User: The target is a protein-tyrosine-phosphatase from Flavobacteriia.

Target sequence: MFFFSKSVYLIDFLDGITDIHNHILPGIDDGSPDIDTTLDMIRAMKSLGLKNCIATPHTMEDYYGNDQSKIKLVFNNTISELEATDGRGFIVSTASEYMMDSKLEQIVENNDYLCIHKNYLLTELSYFQRPDNLEELVFKMCQKGLVPILAHPERYRYIKSVDSFQDLKSRGFELQLNLLSLSKHYGEQAFQKSKLLLENGMYDCLGTDAHKVLHLEKIKEIKIKEKLTPQIKKLVENHKLRFSI

Starting nanobody, numbered sequentially along the chain: QVQLQESGGGLVQPGGSLRLSCAASGFTLGRYALSWVRQAPGEGREWVSYIGPNGGTTYYADSVKGRFTIARDNVKNTLYLLMDSLKSDDTAVYYCARPASPFAPPDDDEGYDVWGQGTQVTVSS

Predicted complex (target, then binder):
């Protein structure tokens, strides 16, 4: 006997929210290369029902040597170039996606960080290895009144169990779902882990992590099993409580 | 032409030490991260270590942590792997490889865009 599971589009739940994780600023990291691509990405984000976004270019030792001054300059130039377009006002502010590395240690020590909104700080881990200083750095962030957000926890192959994710949350992390993980864009392991975390109510917020228009087009086509609707609705509620901008 | 060439492999007794070198030609090493990857006979490839473009970040597989040290000399355009306290389980062909991105998992062979030819390390009494 064959059973057909009913599915719904993920984007049916995304209307009116702020995207807090993307690489939309032109020419600053591995995301958008130019203003025309940035504008095309804005149009694609609008087609997903997103209200606006906060830009989060990479800051990473050795690869992306961005600092506050450079990020703000690119942001201000971008806003100016968008003023006469249908992209006006869509990118409402800028922060960064900070790799948990020695550069971030210095940034936190010097209070030289850009938060997404209020005191939320977007971070990521190396895909190669769990940082040796993870616990210490998270503790220091929390002592300074920051709430560290761990981007795409489902993508780290070395973090395997619900208990490990719960330990990260108990140390002060909030977890951000990368929407593309639900499409298998990042492979079967990330997909299965995203479902596991979603089913267990572990996520606190979400983001596109979009680097190009194709990523946003893939998000538009994501279907989820209807039985996961309560968990998706709860995740969107958690997101709106943090980021109603 | 972009190339990586390993050297320094050989036969060593358990507990011994070896230094591998990887010379880059056709590109400036200091613009790229680099990894050591090994392959034991009859096994798949196993990521060993990673170093960022300027040497500010290094990572090690659990199997070698504390015993191996990755280093780079961007002036000499050369990558190194210093191996101490060698075990029979370290016997493998060692490759240097260039990750295409810092955002690909280390066990994804398609995540490397340049491979060396490999150098044999044999640990036996």
């Amino acid at each position: 006997m064959f059973f057909f599971s009913k599915s719904v589009y993920l984007i049916d739940f995304l209307d009116g929210i702020t995207d807090i994780h993307n690489h939309i600023l032109p020419g600053i990291d591995d995301g958008s290369p130019d203003i025309d691509t940035t504008l095309d990405m804005i149009r694609a984000m609008k087609s997903l029902g997103l209200k606006n976004c906060i830009a989060t270019p990479h800051t990473m030792e050795d690869y992306y040597g961005n600092d506050q001054s450079k990020i703000k300059l690119v942001f201000n130039n971008t806003i100016s170039e968008l003023e006469a377009t249908d992209g006006r006002g869509f990118i409402v502010s800028t922060a960064s996606e900070y790799m948990m590395d020695s550069k971030l240690e210095q940034i936190v020590e010097n209070n030289d960080y850009l938060c997404i909104h209020k005191n939320y700080l977007l971070t990521e881990l190396s895909y190669f290895q769990r940082p040796d200083n993870l616990e210490e750095l998270v503790f220091k962030m929390c002592q300074k009144g920051l709430v560290p957000i761990l981007a795409h926890p489902e993508r780290y192959r070395y973090i395997k169990s619900v208990d490990s994710f719960q330990d990260l949350k108990s140390r002060g992390f909030e977890l951000q779902l990368n929407l593309l993980s639900l499409s298998k864009h990042y492979g079967e392991q990330a997909f299965q882990k995203s479902k596991l975390l979603l089913e267990n109510g572990m996520y606190d917020c979400l983001g596109t992590d979009a680097h190009k228009v194709l990523h946003l087009e893939k998000i538009k086509e994501i279907k989820i099993k209807e039985k996961l609707t309560p968990q998706i609705k709860k995740l969107v509620e958690n997101h709106k409580l943090r980021f109603s901008i | 032409q972009v190339q990586l060439q390993e050297s320094g492999g050989g036969l060593v007794q358990p507990g011994g030490s070896l230094r591998l070198s990887c010379a880059a030609s056709g590109f400036t090493l200091g613009r790229y991260a680099l990894s050591w990857v090994r392959q034991a006979p009859g096994e798949g490839r196993e990521w060993v270590s990673y170093i960022g473009p300027n040497g500010g970040t290094t990572y090690y597989a659990d199997s070698v942590k504390g015993r191996f040290t990755i280093a780079r000399d961007n002036v000499k355009n050369t990558l190194y792997l210093l191996m101490d306290s060698l075990k029979s389980d370290d016997t493998a062909v060692y490759y240097c490889a260039r990750p295409a991105s810092p955002f690909a998992p280390p066990d994804d062979d398609e995540g490397y865009d340049v491979w060396g030819q490999g150098t044999q390390v044999t640990v036996s009494s």

Every structure and change in binding here is a prediction, not a measurement.

The first mutant has P to G at position 105 in CDR3, where the proline rests against target R157. Would it bind less well than the starting design, our reference?

Expert: Yes, it is predicted to bind less well. Glycine only grazes target Y127 and R155, and the binder shifts, gaining contacts with target R155, H185 and Y186 but losing packing on D62 and Y63. Proline's rigidity may help position the loop.

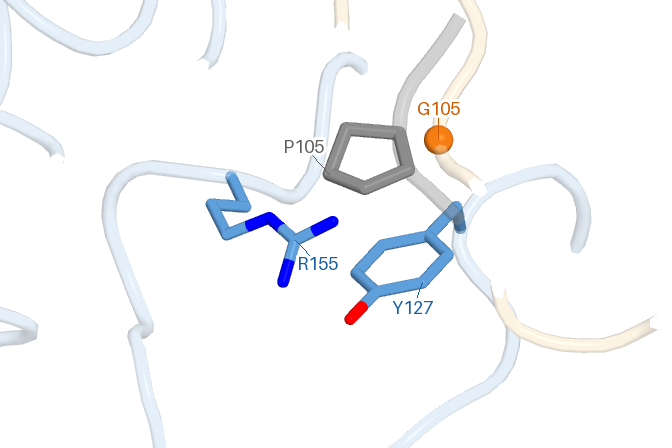
P to G at position 105 near target Y127 and R155, with the old binder laid onto the new pose (old side chain gray, new orange, target residues blue). Each close-up shows one of several predicted models, with close polar atoms joined by dashes; some don't hold up in repeat predictions, and the text doesn't count them.

User: Does N to R at position 54, together with P to G at position 105, impair binding? N54, in CDR2, only brushes target D62.

Expert: Yes, predicted binding is severely impaired. Neither new residue makes much contact, and some packing on target M60, D62 and Y63 disappears. The contacts don't clearly explain why this fares worse than the glycine alone.

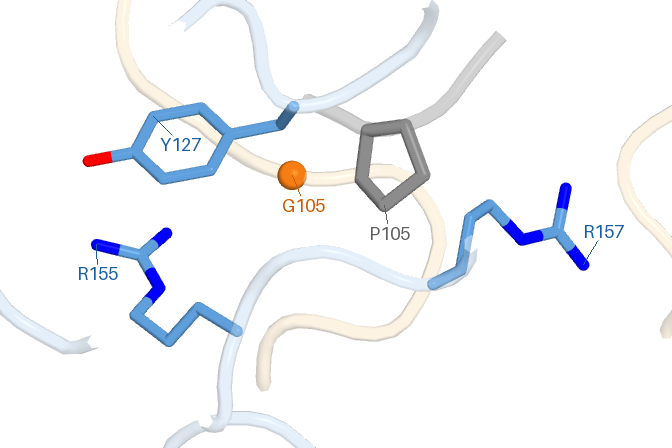
P to G at position 105, with target Y127, R155 and R157.

User: Binder A104 lightly touches target Y127 and F128. Would a mutant with A to Y at position 104 outcompete the reference?

Expert: No, it is expected to lose by a wide margin. No reliable binding position emerges, so there are no trustworthy contacts to explain the loss.

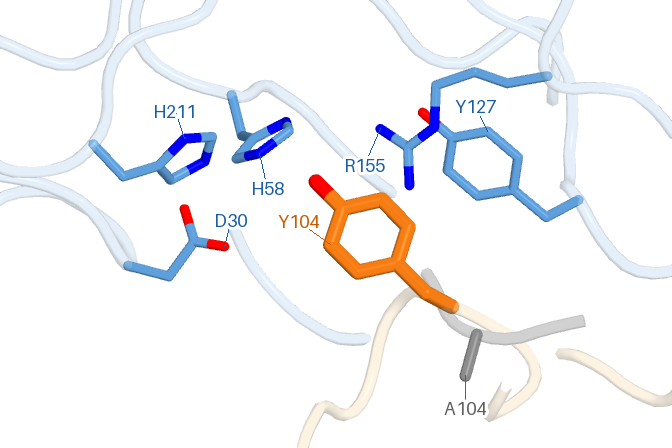
A to Y at position 104, with target D30, H58, Y127, R155 and H211.

User: What is the verdict on N to R at position 54 plus P to L at position 99? N54 skims target D62, and P99, in CDR3, skims target F128.

Expert: Beneficial, by prediction, and this mutant becomes the reference. R54 packs against target D62 and forms a backbone hydrogen bond with it, while L99 settles against target F128. Binder F103 also gains contact with target D30 and E124. Leucine plausibly suits the nonpolar ring of F128, but neither swap can take the credit alone.

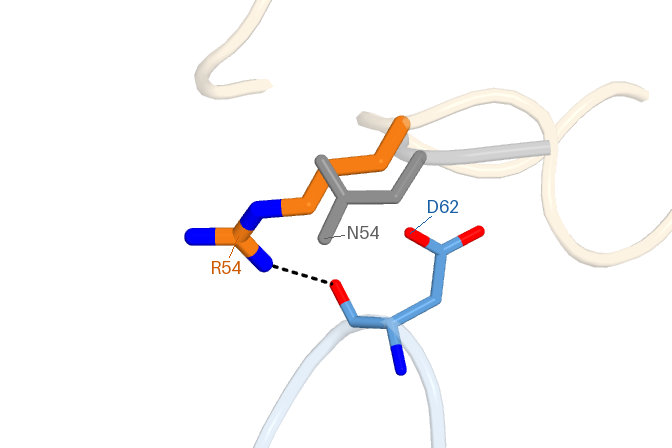
N to R at position 54, with target D62.

User: Would G to R at position 52 with A to S at position 104 bind less well than this new reference? G52 hardly touches target D62, and A104 still brushes target Y127 and F128.

Expert: Yes, far less well in the prediction. R52 forms salt bridges with target E61 and D62, but binder R54 and G56 lose their backbone hydrogen bonds to D62. S104 stays marginal. The arginine may disturb CDR2's fit despite the matching charges, though the serine could contribute.

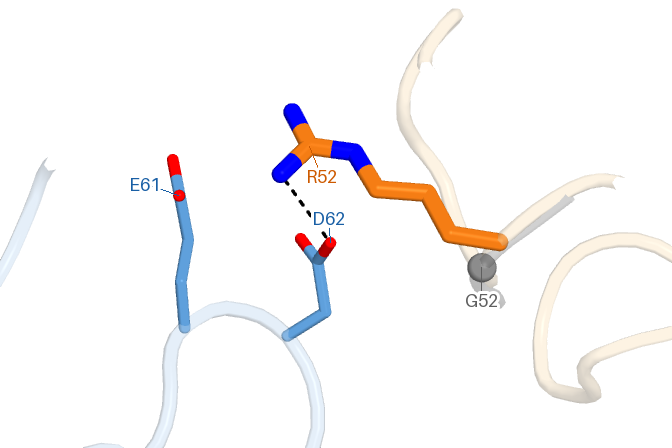
G to R at position 52, with target E61 and D62.

User: Binder F103 nestles among target D30, H58, M60, Y64, E124 and Y127, with a backbone hydrogen bond to target R155. Does F to S at position 103 impair binding?

Expert: Yes, computed binding is impaired. The backbone bond survives and binder P106 picks up target Y127, but all the ring's packing is gone. Serine is probably too small to fill this pocket.

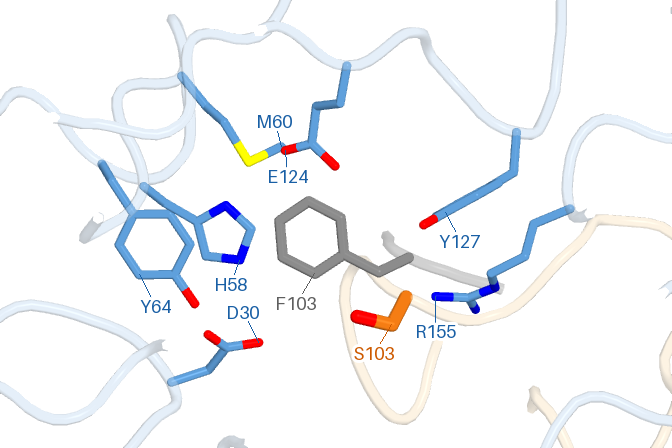
F to S at position 103, with target residues including H58, M60, Y64 and R155.

User: Would H in that pocket, from F to H at position 103, let the mutant outcompete the reference?

Expert: No, it is predicted to lose. Histidine hydrogen-bonds to target D30 and H58 and packs against H58 and Y127, but gives up M60, Y64 and E124. The polar bonds apparently don't replace the broader fit of a nonpolar ring.

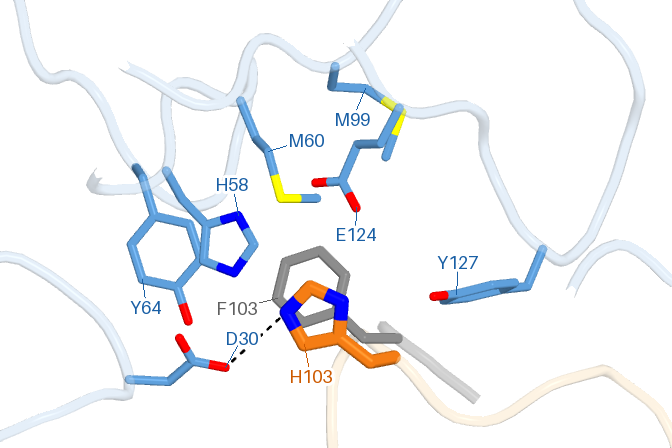
F to H at position 103, with target residues including D30, H58 and Y127.

User: What is the verdict on L to H at position 99 with F to Y at position 103? The leucine lies against target F128, and the phenylalanine fills the pocket.

Expert: Detrimental, as modelled. Binder H99 still meets target F128. Y103 hydrogen-bonds to target H58 and keeps much of the packing, though not with D30 or E124. Both swaps add polarity where nonpolar side chains may fit better, but this mutant can't separate their effects.

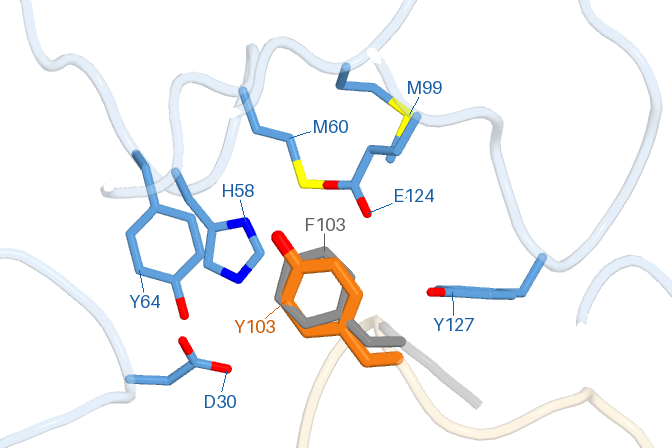
F to Y at position 103, with target residues including H58, M60 and Y64.

User: Binder T57 sits loosely beside target E61 and D62. Would T to S at position 57, with F to Y at position 103 in the pocket, bind less well than the reference?

Expert: Yes, predicted binding is much weaker. S57 makes a backbone hydrogen bond to target D62, and Y103 hydrogen-bonds to target H58 and E124 while losing D30 and M60. Added hydrogen bonds may not repay the cost of taking polar groups out of water.

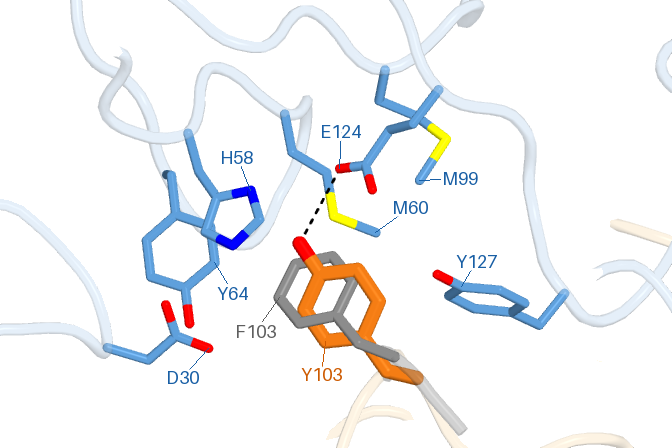
F to Y at position 103, with target residues including H58 and E124.

User: Does L to F at position 29 with F to G at position 103 impair binding? Unlike the pocket-filling F103, L29 in CDR1 has no lasting target contact.

Expert: Yes, binding is expected to suffer. F29 makes no steady contact either, and G103 keeps only the backbone bond to target R155. Binder P102 and P106 gain target Y64 and Y127, respectively. The emptied pocket is the likely cause, as with serine.

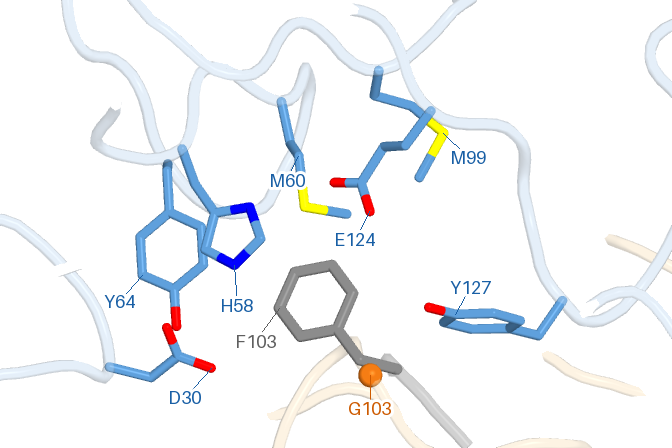
F to G at position 103, with target residues including M60, Y64 and Y127.

User: Would G to D at position 52, where the glycine just grazes target D62, outcompete the reference?

Expert: No, it is predicted to lose heavily. D52 finds no stable contact, and the binder adopts a different pose. Repulsion from target E61 and D62 is possible, but since the arginine mutant also fares badly, there may simply be little room here.

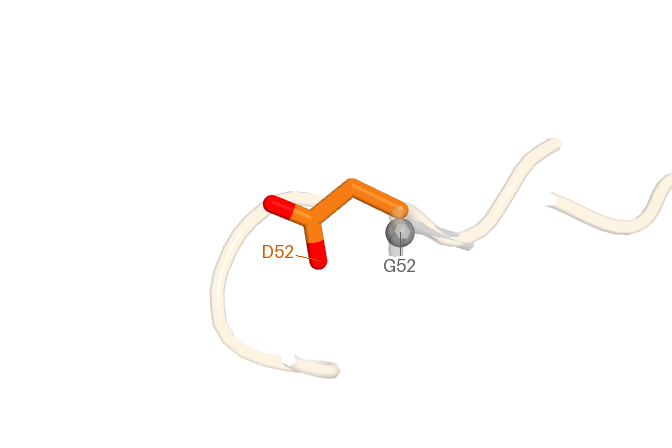
G to D at position 52, with the old binder laid onto the new pose.

User: What is the verdict on F to Y at position 103 alone, adding just a hydroxyl to the ring in the pocket?

Expert: Detrimental, according to the prediction. Tyrosine hydrogen-bonds to target H58 and E124 but loses packing on D30, M60 and E124, so the pocket seems to prefer a plain ring. The drop is smaller than with T to S at position 57 included, suggesting that swap carries its own cost.

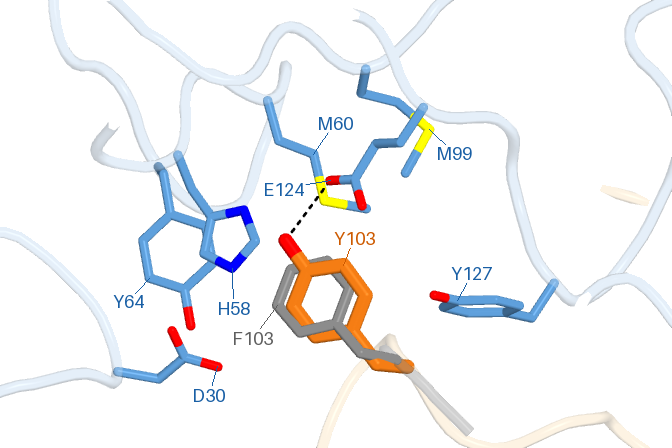
F to Y at position 103, with target residues including D30, H58, M60 and E124.

User: Binder S35 scarcely reaches target F128, while binder D107 forms a salt bridge with target R157. Would S to K at position 35 with D to N at position 107 bind less well than the reference?

Expert: Yes, far less well, as computed. The uncharged N107 loses the salt bridge. K35 packs against target F128, and binder L99 no longer does. Either the broken charge pair or a charge beside that nonpolar ring could be responsible.

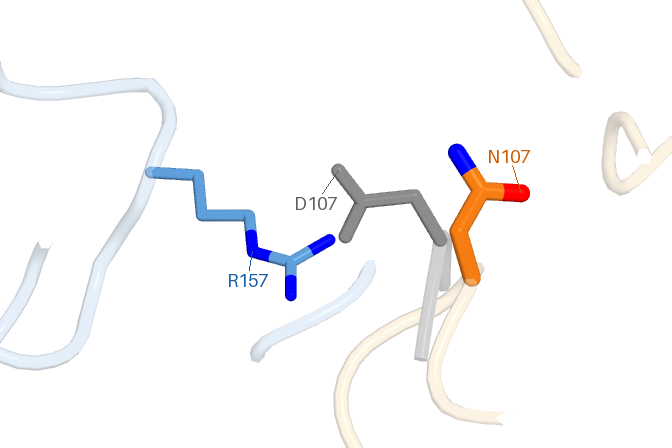
D to N at position 107, with target R157.

User: Y50 in CDR2 leans on target F128. Does Y to Q at position 50 impair binding?

Expert: Yes, modelled binding falls sharply. Glutamine still reaches F128, but binder P102 loses target M60, and F103 loses target D30 and E124. The aromatic ring may brace the binder in a way that keeps CDR3 seated.

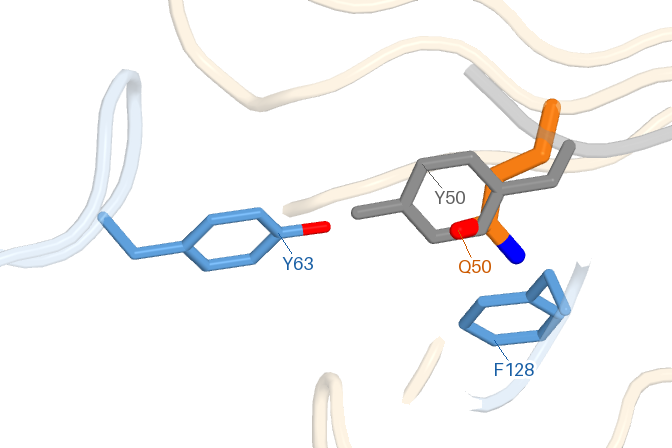
Y to Q at position 50, with target Y63 and F128.

User: Would A to Y at position 104 outcompete the reference now that it carries R54 and L99? The alanine has only glancing contact with target Y127 and F128.

Expert: Yes, it is predicted to win, and it becomes the reference. Y104 also only glances off those residues, and binder A33 loses target Y63, so the contacts don't explain the gain. The same swap fares very badly in the starting design, so its effect appears to depend on R54, L99 or both.

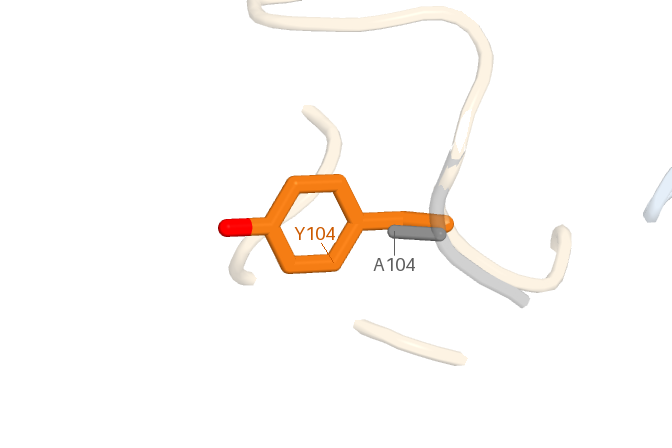
A to Y at position 104 in close-up.

User: What is the verdict on G to I at position 56? This CDR2 glycine makes a backbone hydrogen bond to target D62.

Expert: Beneficial in the prediction, so the swap is kept. Isoleucine preserves that bond and packs against target E61 and D62, while binder T57 gains packing on D62. The side chain probably adds contact surface without disrupting the backbone's hold.

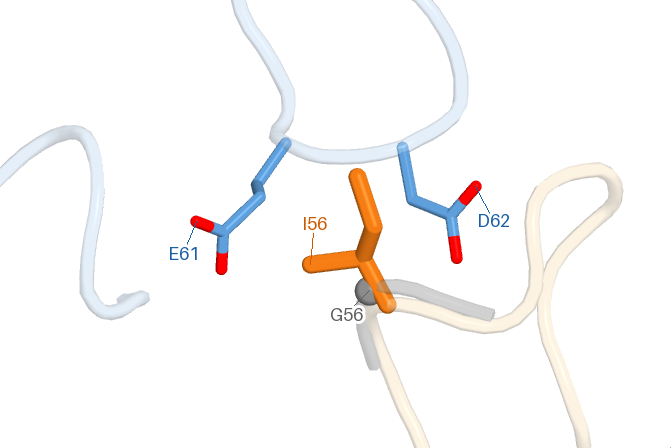
G to I at position 56, with target E61 and D62.

User: Which design is best overall, and what does this target want from a binder?

Expert: The best combines N to R at position 54, G to I at position 56, P to L at position 99 and A to Y at position 104. It is predicted to bind far better than the starting design, with a confidently modelled interface.

Final sequence: QVQLQESGGGLVQPGGSLRLSCAASGFTLGRYALSWVRQAPGEGREWVSYIGPRGITTYYADSVKGRFTIARDNVKNTLYLLMDSLKSDDTAVYYCARLASPFYPPDDDEGYDVWGQGTQVTVSS

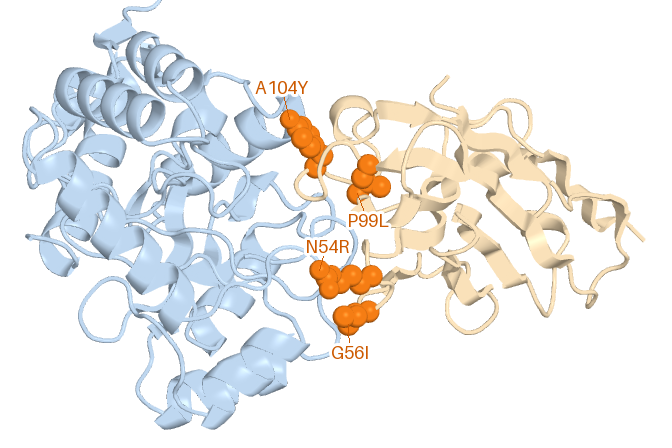
The final complex, with the target pale blue, the binder pale orange and the side chains that differ from the start as orange spheres.

The predictions favor phenylalanine at binder position 103, in the pocket lined by target H58, M60, Y64, E124 and Y127. Around target F128, they favor aromatic and nonpolar side chains, notably binder Y50, alongside W47, Y59, L99 and P106. At target E61 and D62, they favor backbone hydrogen bonds to D62 from binder positions 54 to 57, with isoleucine at 56, threonine at 57 and glycine left at 52. Target R157 is best met by binder P105 and the negative charge of D107.

They argue against smaller or more polar residues at binder position 103, charged residues at 52, glutamine at 50 and glycine at 105, even where new hydrogen bonds or salt bridges appear. Tyrosine at 104 is favored only in the design that already carries R54 and L99.